Scientist: An arginine sits on a target helix, a few residues from an exposed leucine and phenylalanine. The target is a cobalamin biosynthesis protein from Rhodobacterales, paired here with a 79-residue minibinder.

Target sequence: MSDQTVILGMGFKSDAPLFALENAARAACDTTGLVPDVIATLTSKVGHPPFIALAEKLNARIIALAPDDIRGVPTPTASQRIQALFGTGSVAEAVAIAAIPGATLQESRKVSTDNTTTATATAALALAPRKTDK

Starting binder: NPDYGFSEEMNPQESYNTLLESAARRMEKGESPKEVYKEYVKRAKIVFEDFGEKYKKLYKKLLKELYKIYKKYKKKRNQ

This is the structural model for those sequences.
Amino acid sequence: MSDQTVILGMGFKSDAPLFALENAARAACDTTGLVPDVIATLTSKVGHPPFIALAEKLNARIIALAPDDIRGVPTPTASQRIQALFGTGSVAEAVAIAAIPGATLQESRKVSTDNTTTATATAALALAPRKTDK
Amino acid sequence: NPDYGFSEEMNPQESYNTLLESAARRMEKGESPKEVYKEYVKRAKIVFEDFGEKYKKLYKKLLKELYKIYKKYKKKRNQ
Repeated sequence: MSDQTVILGMGFKSDAPLFALENAARAACDTTGLVPDVIATLTSKVGHPPFIALAEKLNARIIALAPDDIRGVPTPTASQRIQALFGTGSVAEAVAIAAIPGATLQESRKVSTDNTTTATATAALALAPRKTDK
Repeated sequence: NPDYGFSEEMNPQESYNTLLESAARRMEKGESPKEVYKEYVKRAKIVFEDFGEKYKKLYKKLLKELYKIYKKYKKKRNQ
């Protein structure tokens, strides 16, 4: 039984297909073999049907974060555009870190690697301690 | 290319909606309309700089809508 909760944080375009989300999730998870307990994204994106389908395939519960919840979250990825949009350097990293108190980033941002010329999804992985009050 | 996945997280229309909604929300919550407007004009330039000429009309529309919101909330404060 794991002492930590595995959080998959995701950012994606509103038209991102399921295979792009799957590719990004796989890129974030494959290096460690960790399986997400939680999948997190922005409240504006949580209703995206491919994202819901991914959560179901992973048997992961969904956590949605508002822009105010991720503003100021320090991230290794330092995108000027995302900083200007949200006040953080990466959506995927920021939602992973902010989803559960005490979460720390395990895998920095990965980009979907499908064979298109334009990536549409990103993912990052964070670990949070489980609360085990005895 | 390190910017592909990042740029594709927020297409131009999503970026437009995000900036406009965020500015309006901060003004509604009581931040200075003038200071929020000035900040969001700068943020809009950064966000739209790399979308290219195809989206210049959307960028200009965003600037116009930011100004309209600023005027709306400036009037509310003066009443």

How do they meet?

Colleague: Every structure here is a computer model, and every verdict on binding is a prediction from it, with nothing measured. That arginine is the target's Arg81, which forms a salt bridge with binder Asp50. The binder's first two helices cover the target's Ala84, Leu85 and Phe86, while its N-terminal loop reaches toward Lys45 and Thr122.

Scientist: The first trial makes Glu14→Val and Thr18→Arg in the binder. Glu14 bonds to the target's Ser14 and Lys45, and Thr18 rests on Leu85 and Phe86. What happens?

Colleague: The pair is expected to hurt badly, and no reliable pose emerges. Losing a salt bridge and putting a charge against a hydrophobic patch could both contribute.

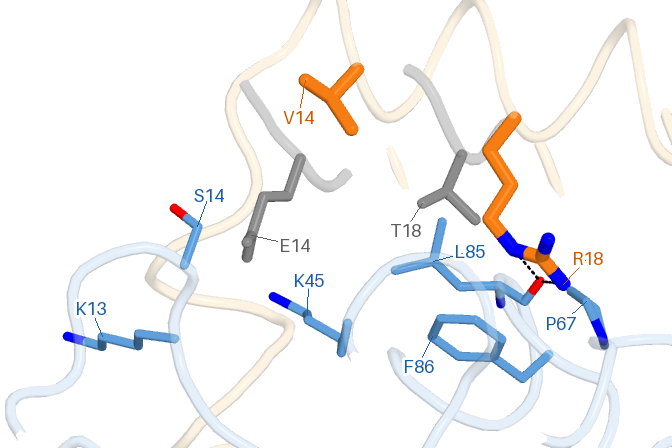
Thr18→Arg and Glu14→Val near the target's Ser14, Lys45, Leu85 and Phe86, with old side chains gray, new ones orange and target residues blue. Only one of the repeated predictions is pictured each time, with dashes for its possible hydrogen bonds; a bond that most other predictions lack is treated as absent in the text.

Scientist: What about Ser15→Lys, Arg43→Met and Phe51→Ile? Ser15 grazes the target's Leu85, Arg43 hydrogen-bonds to the backbone of Ala84 and Leu85, and Phe51 lies against Arg81.

Colleague: Predicted binding is about unchanged, so the starting design stays the current lead. The binder docks differently, though: Met43 meets the target's Val46, Ile52 and Ile62, Lys15 brushes Gly47, and Ile51 has no steady partner. The tie therefore says little about the original pose.

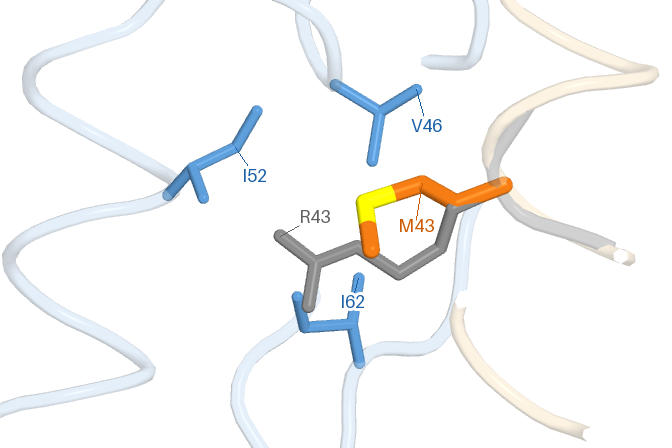
Arg43→Met by the target's Val46, Ile52 and Ile62, with the old binder laid onto the new pose.

Scientist: Next come Phe6→Ile, Glu14→Arg and Ile46→Tyr. Phe6 touches the target's Arg81, Glu14 pairs with Lys45, and Ile46 sits on Gln80 and Ala84.

Colleague: These are expected to hurt severely, leaving no trustworthy pose. Arginine may repel the target's Lys45, and tyrosine may be too bulky, but the effects cannot be separated.

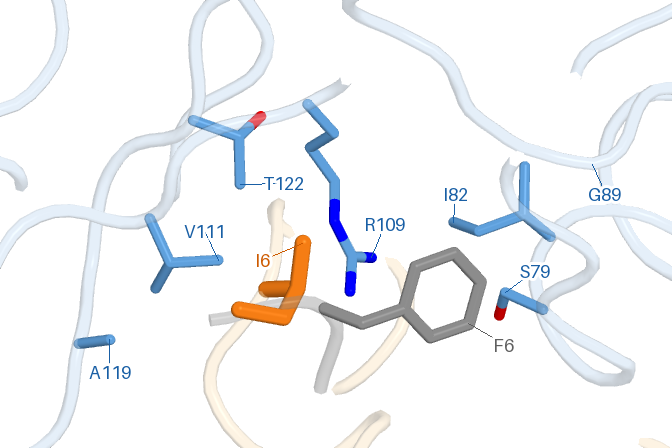
Phe6→Ile near the target's Ile82, Arg109, Ala119 and Thr122.

Scientist: And Pro2→Gln with Val47→Trp? Pro2 has no lasting contact, while Val47 nestles against the target's Arg81, Ala84 and Leu85.

Colleague: Expect this to hurt greatly; the model finds no convincing placement. Tryptophan is the likelier cause, since its large ring could wedge the helices apart.

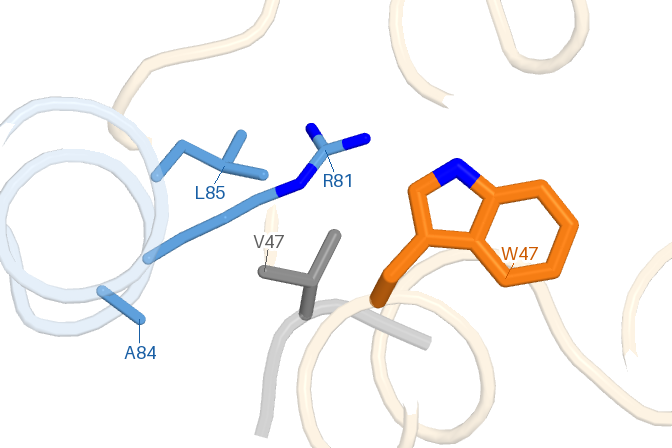
Val47→Trp beside the target's Arg81, Ala84 and Leu85.

Scientist: Take Ser7→Pro and Met10→Phe. Ser7 has no steady partner, and Met10 lies on the target's Leu85 and Phe86.

Colleague: Together they are expected to help, and this becomes the current lead. Phe10 keeps those contacts and adds the target's Leu42, Lys45, Ile82 and Val91. Both new residues make backbone hydrogen bonds with Arg81, although binder Glu14 lets go of the target's Ser14. Fuller packing or a stiffer loop could explain the gain.

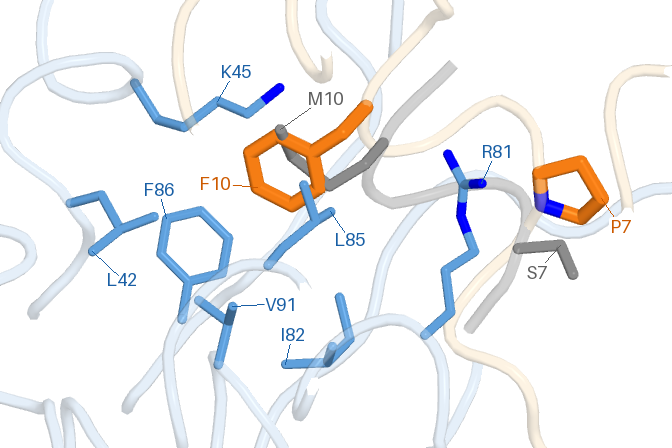
Met10→Phe and Ser7→Pro among the target's Leu42, Lys45, Arg81, Ile82 and Phe86.

Scientist: How do Leu19→Tyr and Arg25→Ile fare? Leu19 touches the target's Leu85, and Arg25 pairs with Asp68.

Colleague: They are expected to hurt a great deal, with no dependable pose. Tyrosine may crowd the target's Leu85, and isoleucine cannot form the salt bridge.

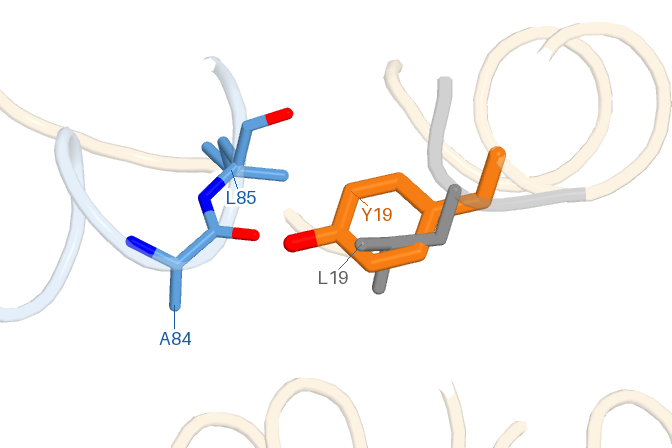
Leu19→Tyr near the target's Ala84 and Leu85, with the variant laid onto the earlier pose.

Scientist: Now Arg26→Tyr and Val47→Ile. Arg26 lies against the target's Arg71 despite their like charges, and Val47 covers Ala84 and Leu85.

Colleague: This trial is expected to hurt sharply. The new contacts hardly explain it: Tyr26 hydrogen-bonds to the target's Asp68 and Arg71, and Ile47 adds Arg81. However, binder Arg43 loses its bond to the Leu85 backbone, so perhaps even one extra carbon disturbs the fit.

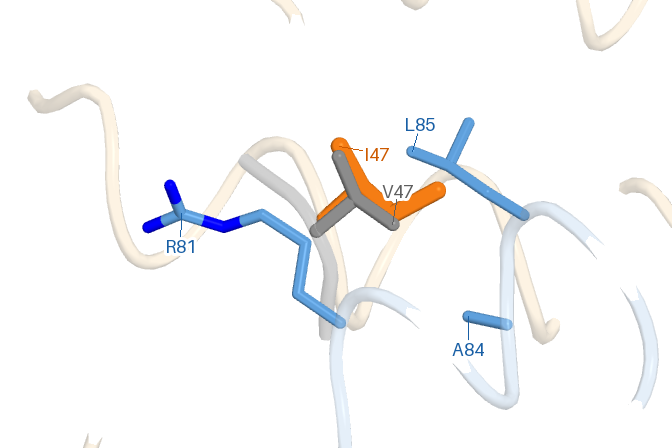
Val47→Ile against the target's Arg81, Ala84 and Leu85.

Scientist: What of Phe6→Gln, Phe10→Trp and Ile46→Val? In the current lead, Phe6 rests on the target's Ala119 and Thr122, Phe10 fills the patch around Ile82 and Phe86, and Ile46 touches Gln80 and Ala84.

Colleague: The combination is expected to hurt. Gln6 only skims the target's Ser79 and Arg81, Trp10 loses Ile82 and Val91, and Val46 loses Gln80. Thinner packing at all three positions may add up.

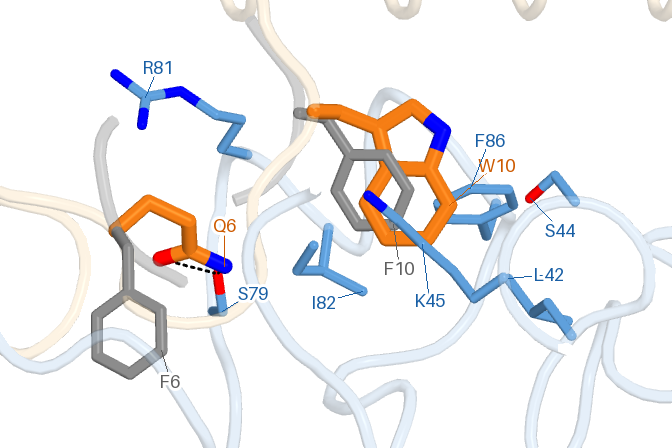
Phe10→Trp and Phe6→Gln near the target's Leu42, Lys45, Ser79, Arg81 and Phe86.

Scientist: Consider Glu9→Pro, Glu14→Gln and Arg25→Pro. Glu9 touches the target's Gly11 and hydrogen-bonds to Phe12 and Lys45, Glu14 grazes Ser14 and Lys45, and Arg25 pairs with Asp68.

Colleague: They are expected to hurt heavily. The pose shifts, Pro9 merely brushes the target's Ile82, and Pro25 has no steady contact, though Gln14 bonds to Ser14. Proline lacks a backbone hydrogen to donate, so it may both undo the loop's bonding and kink the first helix.

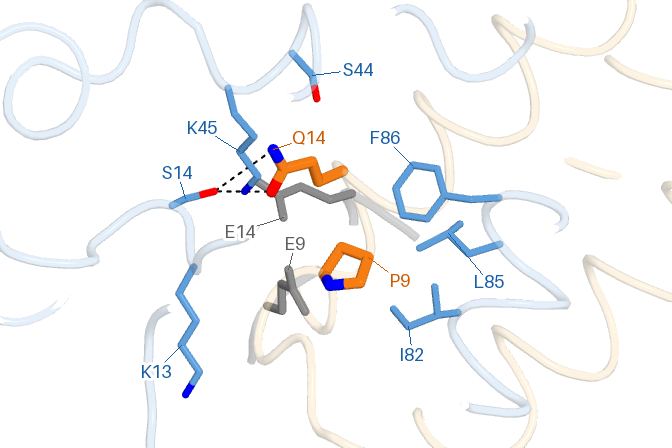
Glu9→Pro and Glu14→Gln near the target's Ser14, Lys45 and Ile82.

Scientist: Then Phe6→Asp, Arg25→Lys and Arg77→Leu? Phe6 sits on the target's Ala119 and Thr122, Arg25 pairs with Asp68, and Arg77 has no regular partner.

Colleague: This set is expected to help, and it takes over as the current lead. The pose shifts, and Asp6 forms a salt bridge with the target's Arg109, touches Ile82 and makes a backbone hydrogen bond with Lys13. Binder Pro7 now bonds backbone to backbone with Lys13 and settles on Thr120 and Ala121. Lys25 scarcely reaches Asp68, and Leu77 remains unengaged. The reseated loop is the likeliest reason, though no replacement is isolated.

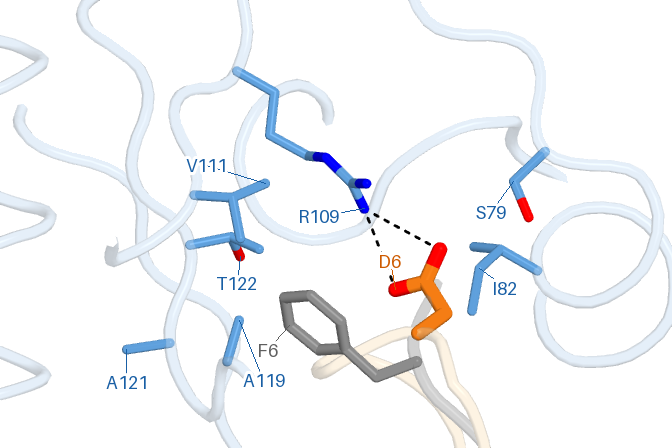
Phe6→Asp near the target's Ile82, Arg109, Ala119 and Thr122.

Scientist: What follows from Phe10→Val, Thr18→Ile and Ser22→Thr? Phe10 touches the target's Leu42, Lys45, Leu85 and Phe86, Thr18 shares the latter two, and Ser22 has no steady contact.

Colleague: These are expected to help too, giving a new current lead. Ile18 lies on the target's Leu85 and Phe86, which plausibly suit a fully hydrophobic side chain better than threonine. Thr22 grazes Pro67 and Asp68. Val10 makes only light contact, so a ring there seems dispensable in this pose.

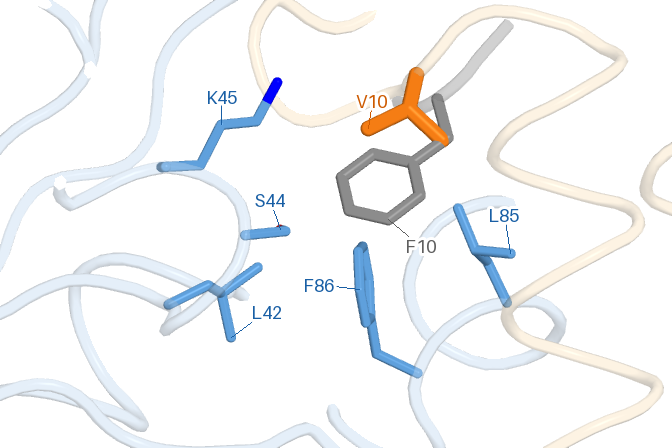
Phe10→Val near the target's Leu42, Lys45, Leu85 and Phe86.

Scientist: Now Glu8→Arg, Ser15→Ala and Arg43→Asp. Glu8 pairs with the target's Arg109 and hydrogen-bonds to Ser90, Thr122 and the backbone of Val91 and Ala92. Ser15 grazes Leu85, and Arg43 bonds to the Ala84 and Leu85 backbone.

Colleague: Expect them to hurt severely. The pose shifts, and Arg8 abandons that network, ending up near the target's like-charged Arg81. Asp43 still touches Ala84 but loses the hydrogen bonds, while Ala15 changes little. Both charge reversals probably mismatch their partners: Glu8's site needs an acceptor, and backbone carbonyls need a donor.

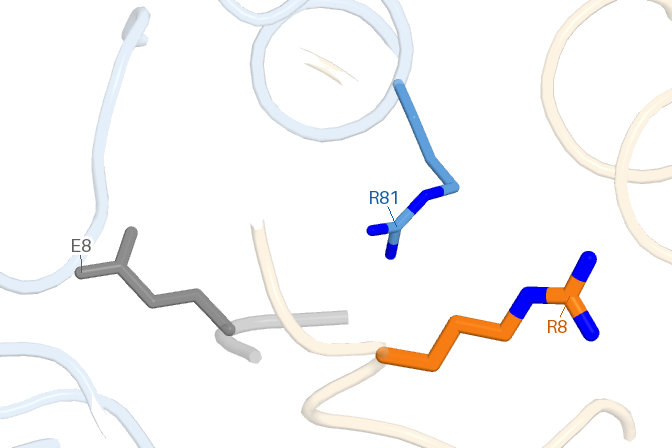
Glu8→Arg near the target's Arg81, with the old binder laid onto the new pose.

Scientist: And Glu14→Ala with Arg43→Phe? Glu14 now has no steady contact, while Arg43 holds the backbone of the target's Ala84 and Leu85.

Colleague: The pair is expected to hurt greatly. Ala14 stays unengaged, and Phe43 touches the target's Ala84 without hydrogen bonding. That points to the lost arginine, which seems to cap the end of the target helix, although Glu14 could matter indirectly.

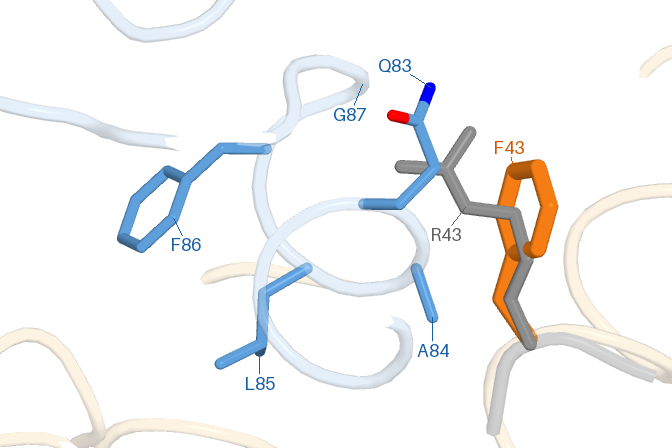
Arg43→Phe beside the target's Ala84, Leu85 and Gly87.

Scientist: How about Pro7→Asn and Lys29→Ser? Pro7 bonds to the target's Lys13 and lies along Ala119 through Thr122, and Lys29 pairs with Asp68.

Colleague: They are expected to hurt. Neither new residue keeps a steady contact, and binder Glu9, Ile46 and Asp50 each lose some hold on the target's Arg81. A floppier loop and a missing salt bridge are both plausible causes.

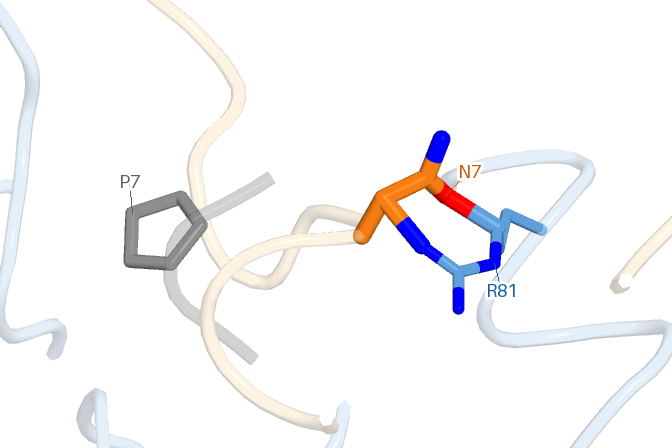
Pro7→Asn with the target's Arg81, the old binder laid onto the new pose.

Scientist: Take Asp6→Glu, Pro7→Gln and Val47→Ala. Asp6 engages the target's Lys13, Ile82 and Arg109, Pro7 lies along Ala119 through Thr122, and Val47 bonds to Arg81 and covers Ala84 and Leu85.

Colleague: This is also expected to hurt. The pose shifts, Glu6 loses its partners, Gln7 only brushes the target's Lys13, and Ala47 keeps just Leu85. Binder Glu8 also slips off Ile82 and Ser90. Keeping the charge is apparently not enough when the loop's shape changes.

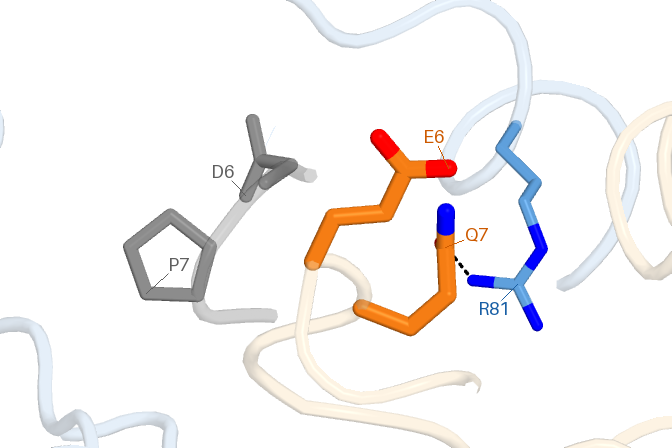
Pro7→Gln and Asp6→Glu with the target's Arg81, the old binder laid onto the new pose.

Scientist: What about Tyr4→Pro and Val10→Met? Tyr4 grazes the target's Lys13, and Val10 lightly touches Lys45, Leu85 and Phe86.

Colleague: No real difference is expected, so the current lead stands. Pro4 skims the target's Thr118, and Met10 sits more fully on valine's partners. Extra packing there seems to buy little.

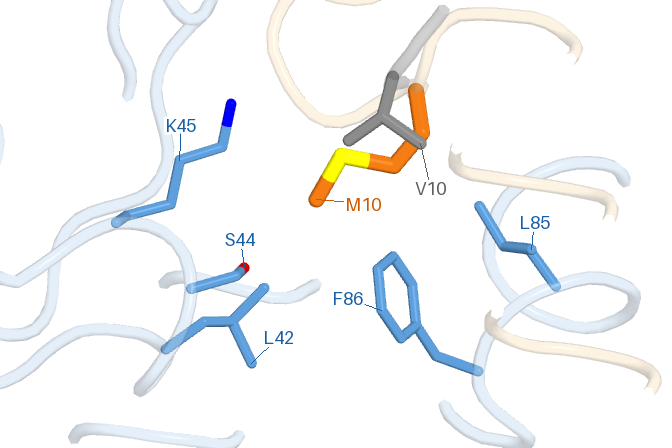
Val10→Met near the target's Lys45, Leu85 and Phe86.

Scientist: And Lys25→Glu with Arg26→Glu? Lys25 just reaches the target's Asp68, and Arg26 lies against Arg71.

Colleague: Those are expected to hurt badly. Both glutamates form salt bridges with the target's Arg71, but Glu25 sits near the like-charged Asp68, and binder Arg43 loses its bonds to Ala84 and Leu85. The new pairings may not repay those costs.

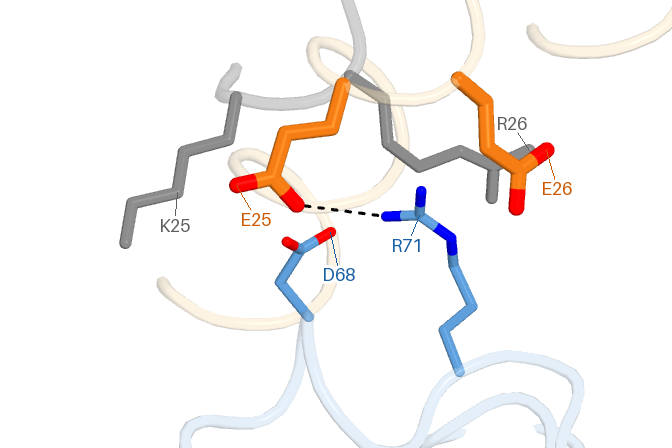
Arg26→Glu and Lys25→Glu beside the target's Asp68 and Arg71.

Scientist: Consider Asp6→Leu, Val10→Met and Arg43→Lys. Asp6 engages the target's Lys13, Ile82 and Arg109, Val10 grazes Lys45, Leu85 and Phe86, and Arg43 bonds to Ala84 and Leu85.

Colleague: Together they are expected to hurt considerably. Leu6 only brushes the target's Arg109, Lys43 bonds to Ala84 but not Leu85, and Met10 packs as it did in the neutral trial. Suspicion thus falls on the lost salt bridge and the weaker helix cap.

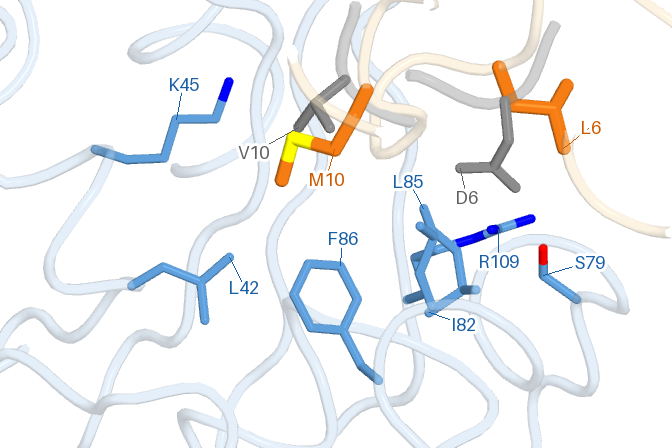
Asp6→Leu and Val10→Met near the target's Lys45, Ile82, Phe86 and Arg109.

Scientist: Which design comes out best overall?

Colleague: The one carrying Phe6→Asp, Ser7→Pro, Met10→Val, Thr18→Ile, Ser22→Thr, Arg25→Lys and Arg77→Leu. It is predicted to bind far better than the starting design, with a confidently modelled interface.

Final binder: NPDYGDPEEVNPQESYNILLETAAKRMEKGESPKEVYKEYVKRAKIVFEDFGEKYKKLYKKLLKELYKIYKKYKKKLNQ

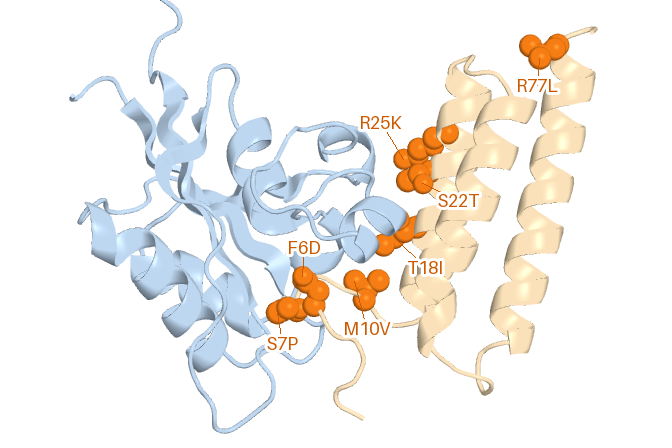
The whole final complex, with the target pale blue, the binder pale orange and side chains that differ from the start as orange spheres.

Scientist: So what does this target want from a binder?

Colleague: The predictions favor an acidic, well-shaped loop: binder Asp6 and Glu8 facing the target's Arg109, with Pro7 between them against Lys13 and Ala119 through Thr122. Binder Glu9 and Asp50 pair with the target's Arg81, Lys29 with Asp68, and Glu31 with Arg71.

The target's Ala84, Leu85 and Phe86 suit modest aliphatic side chains, namely binder Ile18, Leu19, Ile46 and Val47, while position 10 accepts valine or methionine. Position 43 favors arginine for bonding to the target's backbone; its only tolerated replacement comes with a different pose.

The predictions argue against aromatic bulk at binder positions 19, 46 and 47, resizing Val47, positive charge at 8 or 18, acids at 25 and 26 together, and proline within the first helix. Since every trial combines replacements, each individual preference remains an inference.